# Side-chain changes in a nanobody against a Gemella nuclease-domain protein

The target is the Phage-Barnase-EndoU-ColicinE5/D-RelE like nuclease 3 domain-containing protein from Gemella.

Target sequence, which may be one domain of the protein: MGEIKVKINNKIKQQLDINIDVDEVIISRGLETHMKKSRHKHAIKYISYIENIIETPDYVGINPREKGVSLECIKLFEDNILLAIKLDMKNNYFYTASMYDITDAKLKSMIRSGRIKKYNN

Starting nanobody sequence, with both chains numbered sequentially rather than by an antibody scheme: QVQLVESGGGLVQAGGSLRLSCAASGFTVSTLTMYWYRQAPGKEREWVAAIHKIEGLIEYADSVKGRFTISRDNAKNTVYLQMNSLKPEDTAVYYCYVAITRPYWGQGTQVTVSA

In silico complex, binder last:
């Protein structure tokens, strides 16, 4: 099965102090199906921009509530889109776990707490 | 049709000031987060400032904090970047940016700060 792969920009890894020698993000085949089955339907129109979100996010952070490395790449379209990227420690690659929109209130909270910070590129 | 048109660039001596304008059409600036980016010769484009649709949420890159001010005039559908205490390191093409359903960039305006 052919899966789409995208490289995380080294500047993102540097900003998040990620010292793992893994650059590849696999865009999960089941991501769209997961979004259709869940309350993530609103974000489906941004699937064609997943590579853009990974390469040039507006905000980046680490999800503090997840075990392991769980990245949050956020892009502010007219909707605030969060792409959750997790490290598969067994197989040593990143993968897209979910994508959904977040409210302005949630965005503001995440910025103010320092959970996410503006990506400087 | 979405358009972003930057203006106000020019040549200025270090310590001087310039105000950049980004005139927007095809959307309403107050409903979106608007950004300024810049690209110096031989360098990658970098973020400078953001003015969010969320009231009071304004952010700056550390390198310009305290010297630059982003603002908007909703009646003119225009975003501004007031640049004070300019340094030669601020020399760049300045771009206005917004994402709606896709990213949009202006064509840029050149700022040159002489020593």
């Amino acid at each position: 099965m052919g899966e789409i792969k995208v490289k995380i920009n080294n500047k993102i890894k540097q900003q998040l102090d990620i010292n793992i020698d893994v650059d590849e993000v696999i865009i999960s085949r089941g991501l769209e199906t997961h979004m259709k089955k869940s309350r993530h339907k609103h974000a489906i129109k941004y699937i064609s921009y997943i590579e853009n979100i990974i390469e040039t996010p507006d905000y980046v952070g680490i999800n503090p509530r997840e075990k392991g490395v769980s990245l949050e790449c956020i892009k502010l379209f007219e909707d605030n889109i969060l792409l959750a990227i997790k490290l598969d420690m067994k197989n040593n690659y990143f993968y897209t776990a979910s994508m959904y929109d977040i409210t302005d209130a949630k965005l503001k909270s995440m910025i103010r707490s320092g959970r996410i910070k503006k990506y400087n590129n | 049709q979405v358009q972003l048109v930057e203006s106000g660039g020019g040549l200025v001596q270090a310590g001087g000031s310039l105000r950049l304008s980004c005139a927007a059409s095809g959307f309403t600036v107050s409903t979106l987060t608007m950004y300024w980016y810049r690209q110096a010769p031989g360098k990658e484009r970098e973020w400078v400032a953001a003015i969010h649709k969320i009231e009071g949420l304004i952010e700056y890159a550390d390198s310009v904090k305290g010297r630059f001010t982003i603002s908007r005039d909703n009646a003119k559908n225009t975003v501004y970047l007031q640049m004070n205490s300019l340094k030669p390191e601020d020399t760049a093409v300045y771009y206005c940016y917004v994402a709606i359903t896709r990213p949009y960039w202006g064509q840029g305006t050149q700022v040159t700060v002489s020593a």

All structures and binding outcomes described here are computational predictions, not measurements.

1. The first variant carries P103N, in the binder's CDR3, and predicted affinity increases over the starting design. Proline rests against target Y49, whereas asparagine forms hydrogen bonds with target N52, T56 and K75. An amide can both donate and accept hydrogen bonds, which probably suits this polar patch better than a proline ring does. Elsewhere, binder W47 and Y97 gain hydrogen bonds to target N120 and D58, respectively, while binder E44 and I100 lose theirs to target N121 and E78. This variant becomes the running best.

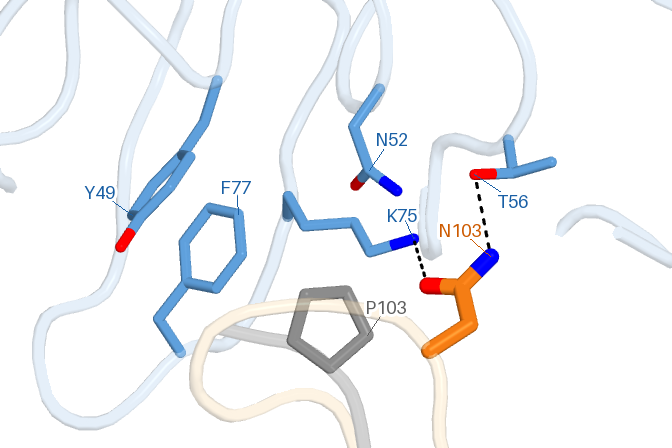
P103N, with the old side chain in gray, the new one in orange, and target Y49, N52, T56, K75 and F77 in blue. The close-ups each come from a single predicted structure, whose polar contacts are dashed; the text follows the consensus of the predictions, so the two can differ.

2. With L32Y in CDR1, predicted affinity is lower than that of the running best. Tyrosine keeps leucine's contact with target E78 and also reaches target F77, and binder K53 gains a hydrogen bond to target N80. However, binder E59 loses its packing against target I111, and binder Y97 its hydrogen bond to target D58. These losses may outweigh the added contacts, and leucine stays.

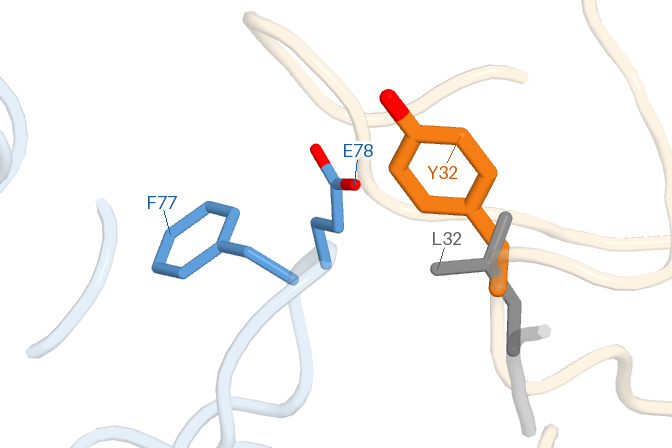
L32Y beside target F77 and E78.

3. The mutation T33L, also in CDR1, makes the nanobody far less likely to bind, by the model. Threonine lies against target L76, and leucine extends to target D58 as well. Its neighbors shift: binder Y35 loses contact with D58 and takes over from binder Y37 in hydrogen bonding to target K118, while the backbone hydrogen bond between binder W47 and target N120 disappears. The larger side chain seems to disturb its surroundings, and it is not kept.

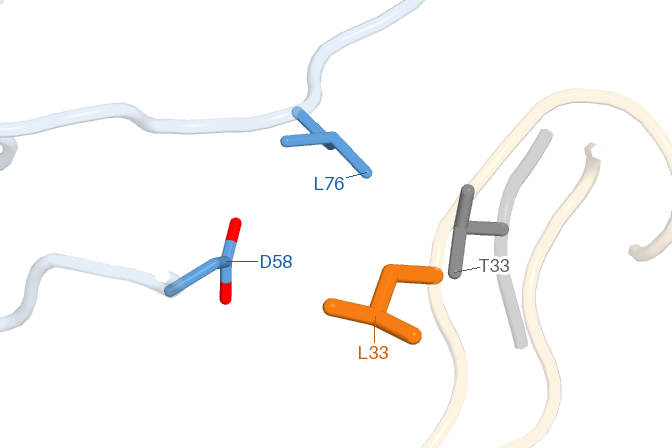
T33L with target D58 and L76.

4. K53D reverses a charge in CDR2, and predicted affinity decreases sharply. Lysine donates a hydrogen bond to the backbone of target E78 and lies against target D104. The model cannot place the aspartate variant reliably, so its contacts are unknown. A likely explanation is that aspartate cannot donate that bond and brings a negative charge toward acidic target residues. The running best keeps lysine.

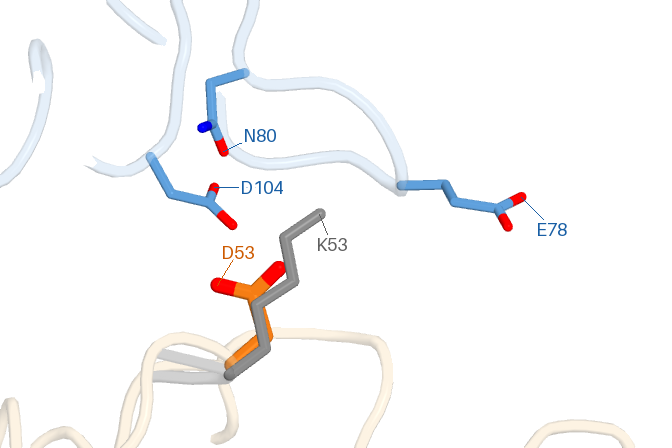
K53D laid onto the earlier design's pose, near target E78, N80 and D104.

5. Y35F removes a hydroxyl group from CDR1, and predicted affinity is higher. Both rings sit against target D58 and K118, so the contacts alone do not explain the gain. One possibility is that the tyrosine hydroxyl gives up water on binding without finding a good partner, a cost that phenylalanine avoids. Y35F joins P103N in the running best.

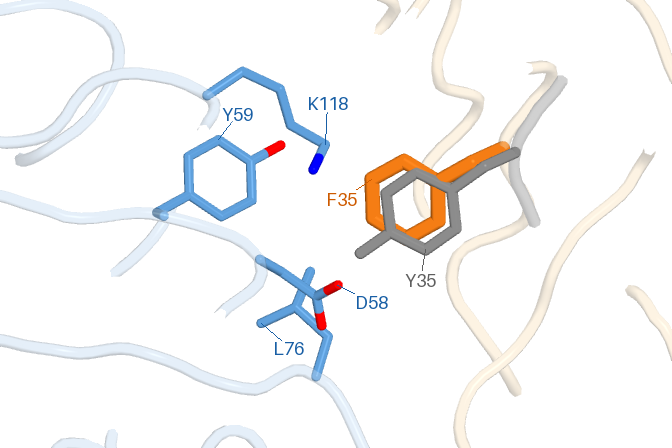
Y35F among target D58, Y59, L76 and K118.

6. L32Y returns in CDR1, now alongside binder F35, and predicted affinity is essentially unchanged. As before, tyrosine adds target F77 to the existing contact with target E78, and binder Y97 loses its hydrogen bond to target D58. The cost of this mutation appears to depend on its background, but in neither case does the extra aromatic contact bring a net benefit. The running best is unaltered.

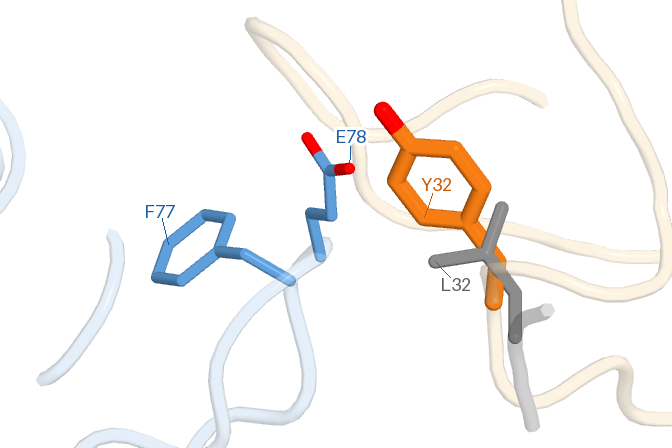
L32Y next to target F77 and E78.

7. When A99M lengthens a side chain in CDR3, predicted affinity decreases. Alanine touches only target F77, while methionine spreads across target Y49, N52, K75 and F77. Because N52 and K75 are also the hydrogen-bond partners of binder N103, methionine may be crowding a polar site that is already well occupied. Alanine is retained despite its smaller footprint.

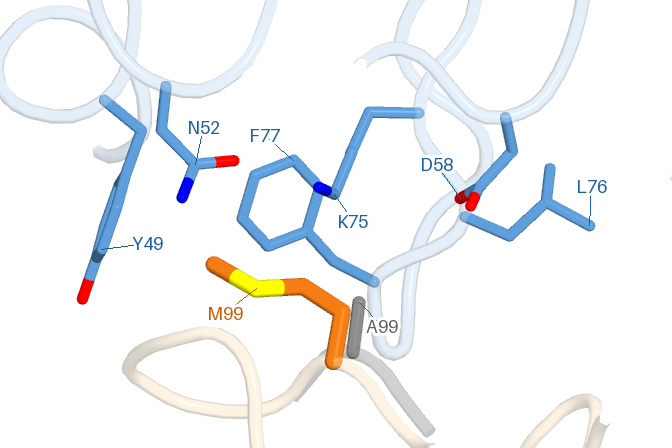
A99M surrounded by target Y49, N52, D58, K75, L76 and F77.

8. A99E places a carboxylate at the same CDR3 position, and predicted affinity is far lower. No dependable bound structure emerges to compare with alanine's simple contact with target F77. Glutamate adds both bulk and a charge that is costly to remove from water, which could explain why it fares worse than methionine. The mutation is dropped.

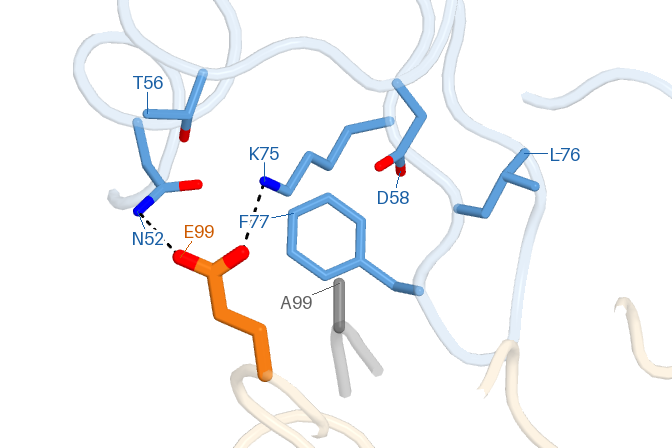
A99E with target N52, T56, D58, K75, L76 and F77.

9. A variant combining L32Q in CDR1, E59Q in CDR2 and T101H in CDR3 is less likely to bind, by the model. Binder Q32 only grazes target L76, F77 and E78, where leucine sits firmly against E78. Binder Q59 preserves the hydrogen bond and packing with target Y59 but loses target I111, and binder H101, like threonine, makes only glancing contact. Binder I100 regains its backbone hydrogen bond with target E78, while binder N103 loses its bond to target N52. Looser packing may be responsible, but no single mutation can be blamed, and none is carried forward.

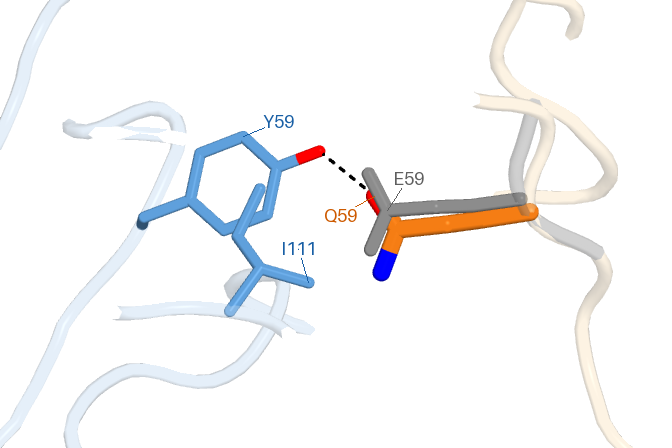
The binder's E59Q mutation beside target Y59 and I111.

10. K53R and L57F in CDR2 come together with T101R in CDR3, and predicted affinity increases. Binder R53 keeps lysine's hydrogen bond to the backbone of target E78 and its salt bridge with target D104, and adds a hydrogen bond to target N80. Binder F57 covers target L107, K108 and I111 on a helix where leucine meets only K108. Binder R101 lies along target Y46 and Y49 and pairs with target E78, although it also approaches the like charge of target K45; threonine merely brushes Y49. Each mutation adds contacts, so the gain belongs to the set, and all three enter the running best.

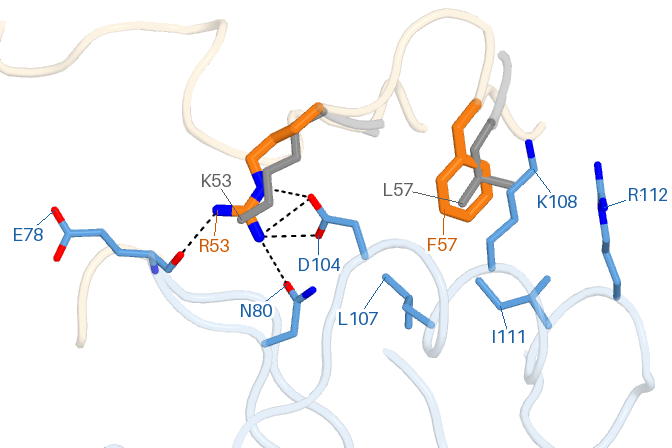
K53R and L57F with target E78, N80, D104, L107, K108, I111 and R112.

11. L32I in CDR1 leaves predicted affinity about where it was. Isoleucine touches target F77 in addition to E78, but binder Y97 loses its hydrogen bond to target D58. Binder R101 loses both its salt bridge with target E78 and its unfavorable proximity to target K45. These changes may roughly cancel, and the running best keeps leucine.

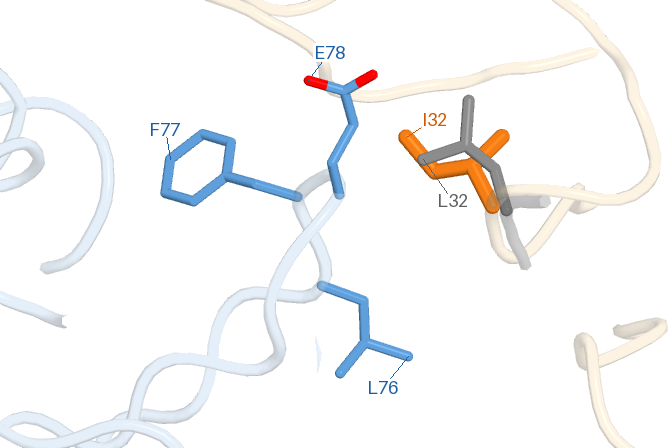
L32I near target L76, F77 and E78.

12. With F35P in CDR1, I54L in CDR2 and Y97Q in CDR3, predicted affinity decreases steeply. The bound arrangement is too uncertain for new contacts to be assigned. In the running best, binder F35 lies against target D58 and K118, binder I54 touches target D104, and binder Y97 hydrogen bonds to target D58, K75 and N121. Losing both aromatic rings could hollow out the area around D58, and proline could distort the backbone, but the effects cannot be separated. The variant is set aside.

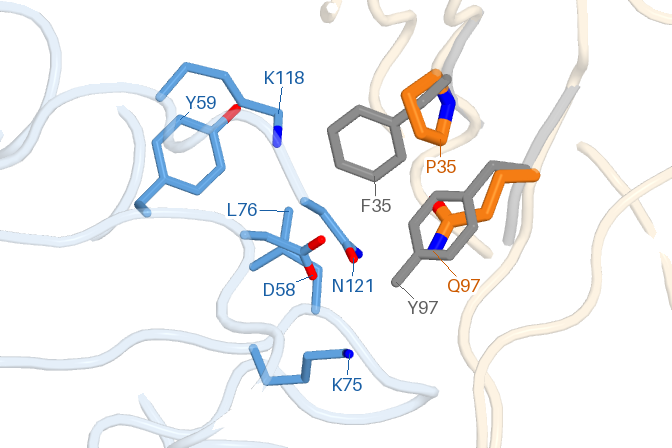
Y97Q and F35P laid onto the earlier design's pose, with target D58, Y59, K75, L76, K118 and N121.

13. A99E is made again in CDR3, on the updated running best, and the variant is far less likely to bind, by the model. This time its contacts can be read: glutamate reaches beyond target F77 to L76 and K75, forming a salt bridge with the lysine. Meanwhile, binder Y97 and N103 lose their hydrogen bonds to target D58 and N52, respectively. The new ion pair apparently fails to repay the disturbance to the polar network around it, so alanine remains.

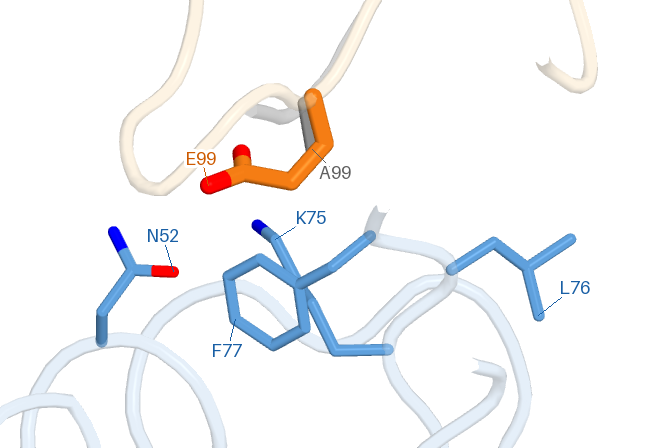
A99E among target N52, K75, L76 and F77.

14. Shortening a CDR3 side chain with I100V has little effect on predicted affinity. Isoleucine makes only faint contact with target F77 and E78, and valine only with F77, so this side chain probably contributes little. Binder R101 again loses both its attraction to target E78 and its close approach to target K45. The mutation is not adopted.

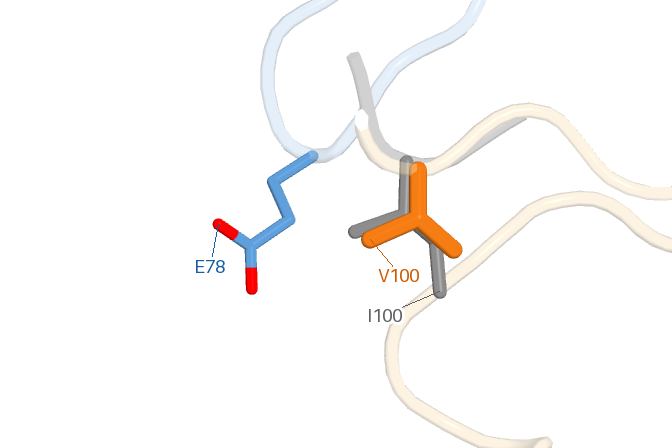
I100V beside target E78.

15. For the combination of F35Y in CDR1, F57L in CDR2 and R101S in CDR3, predicted affinity is lower. Binder Y35 retains the contacts with target D58 and K118, but binder L57 gives up target L107 and I111. Binder S101 scarcely reaches target Y49 and loses target Y46 and E78, and binder R53 no longer hydrogen bonds to target N80. Variant 5 suggests that restoring the hydroxyl has a cost, and the reduced packing may add to it, in unknown proportion. The running best stands.

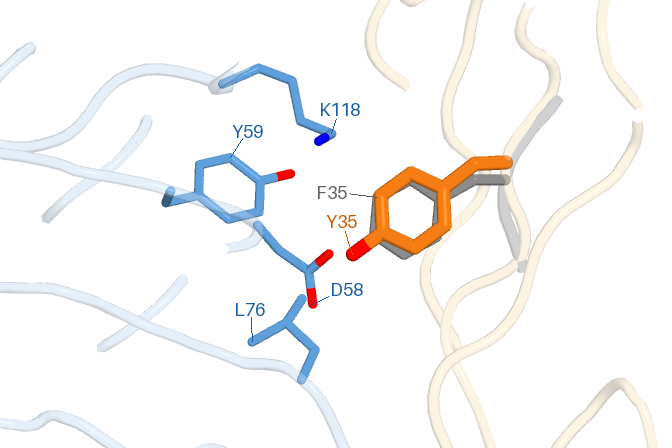
F35Y with target D58, Y59, L76 and K118.

16. F35Y, R53K and N103P restore a starting residue in each CDR, and predicted affinity decreases greatly. Binder Y35 touches target K118 but no longer D58, and binder K53 keeps only the salt bridge with target D104. Proline cannot make asparagine's hydrogen bonds to target N52, T56 and K75, and binder Y97 also loses its bonds to target D58 and N121. The result agrees with the separate gains from P103N and Y35F, though it does not divide the loss among the reversions. None is kept.

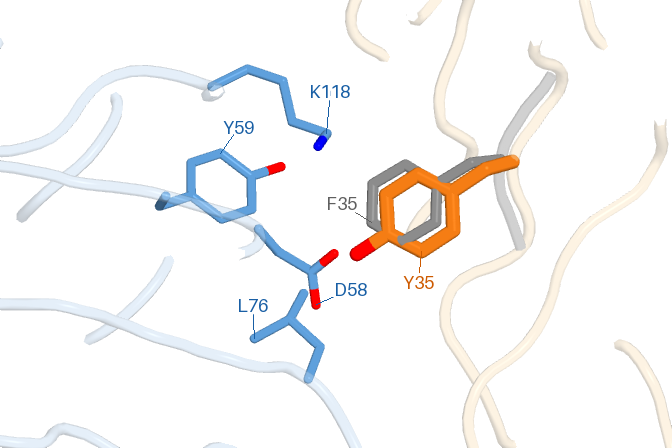
F35Y shown against target D58, Y59, L76 and K118.

17. With R53K alone in CDR2, the nanobody is about as likely to bind as the running best, by the model. Lysine keeps the hydrogen bond to the backbone of target E78 and the salt bridge with target D104. The hydrogen bond to target N80 is lost, as is the salt bridge between binder R101 and target E78, so neither appears essential. Together with K53D, this suggests that a long, positive hydrogen-bond donor matters more than the choice between lysine and arginine. Arginine stays in the running best.

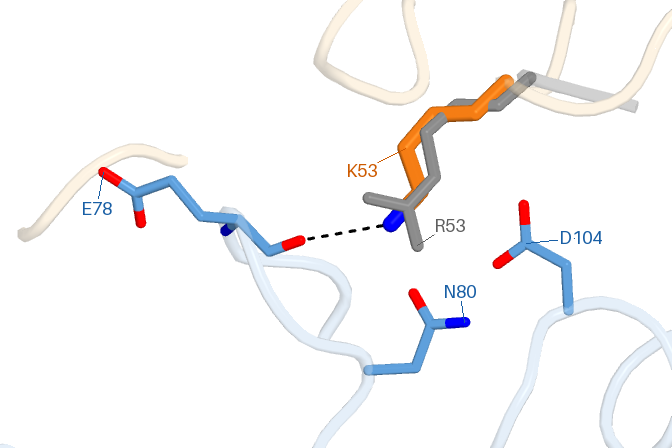
R53K near target E78, N80 and D104.

18. F35L in CDR1, with F57L and E59D in CDR2, gives much lower predicted affinity. The model finds no trustworthy placement for this variant. Each mutation shrinks a side chain that engages the target in the running best: binder F35 at target D58 and K118, binder F57 along target L107, K108 and I111, and binder E59 at target Y59 and I111. The smaller residues may fall short of these partners, but their individual effects are unresolved, and all are discarded.

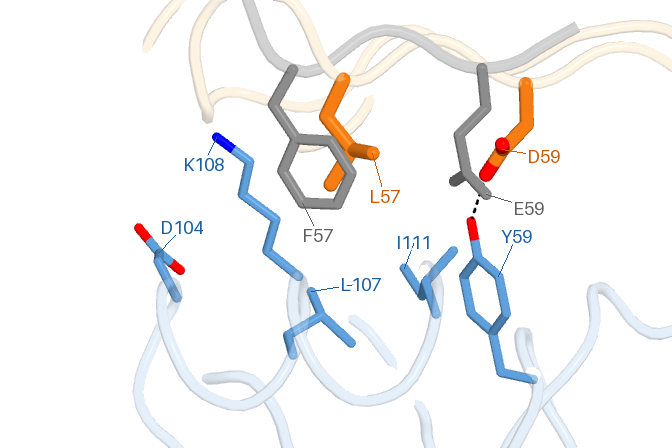
The binder's F57L and E59D mutations with target Y59, D104, L107, K108 and I111.

19. When T33S in CDR1, I54P in CDR2 and R101N in CDR3 are combined, predicted affinity holds roughly steady. Serine preserves threonine's contact with target L76, while proline only skims target D104, which isoleucine contacts more fully. Asparagine still lies against target Y49, but loses arginine's packing with target Y46, its salt bridge with target E78 and its proximity to target K45. These positions seem to tolerate the smaller residues, although opposing effects could be hidden in the combination. The running best does not change.

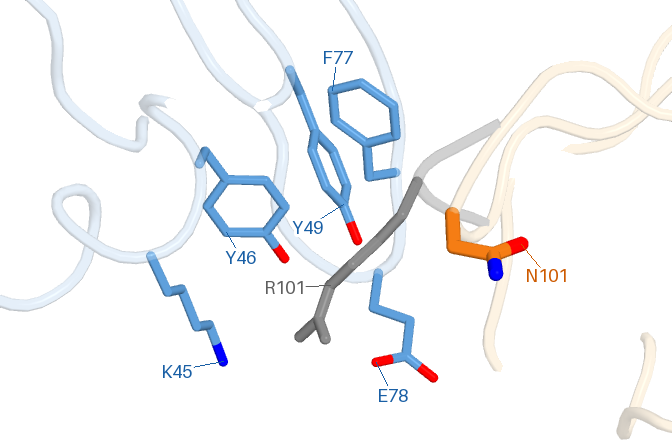
R101N among target K45, Y46, Y49, F77 and E78.

The best design overall is variant 10, which carries Y35F, K53R, L57F, T101R and P103N. Its predicted affinity is far higher than that of the starting design, and its interface is modelled with confidence.

Final nanobody sequence: QVQLVESGGGLVQAGGSLRLSCAASGFTVSTLTMFWYRQAPGKEREWVAAIHRIEGFIEYADSVKGRFTISRDNAKNTVYLQMNSLKPEDTAVYYCYVAIRRNYWGQGTQVTVSA

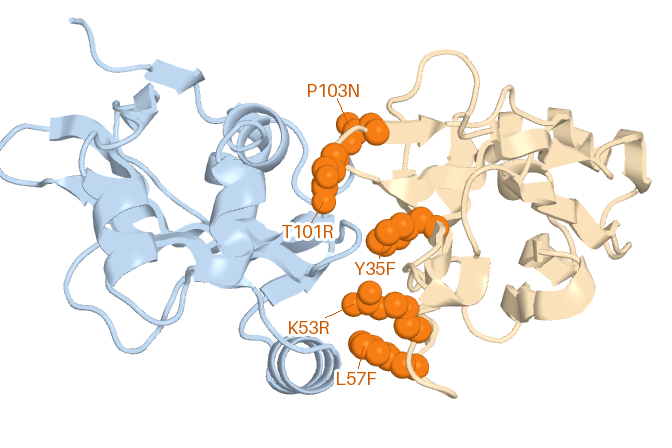
The whole final complex, with the target in pale blue, the binder in pale orange and the side chains that differ from the start as orange spheres.

Against this target, the predictions favor a binder that satisfies the polar patch formed by target N52, T56, D58 and K75. Asparagine at binder position 103 and tyrosine at 97 supply the hydrogen bonds, and phenylalanine at 35 is preferred over tyrosine against target D58 and K118. The evidence is clearest for binder N103 and F35, since each raises predicted affinity as a single mutation. Binder position 53 is best filled by lysine or arginine, either of which links the backbone of target E78 with the carboxylate of target D104.

The favored design also lays binder F57 across the target helix bearing L107, K108 and I111, and binder R101 against target Y46 and Y49. Neither is tested alone, and the arginine appears replaceable. Binder H52 and E59 hydrogen bond to target Y59. In the binder's framework, Y37, R45 and W47 engage target K118, N120 and N121, and E44 pairs with target K11, though no variant tests these framework residues.

The predictions disfavor a negative charge at binder position 53, leucine in place of a small hydroxyl-bearing residue at 33, and methionine or glutamate in place of alanine at 99. Combinations that strip aromatic rings from position 35 together with 57 or 97 also fare poorly, and extra contact from position 32 brings no gain. Added packing or a new salt bridge does not raise predicted affinity in variants where the hydrogen bonds of binder Y97 or N103 give way.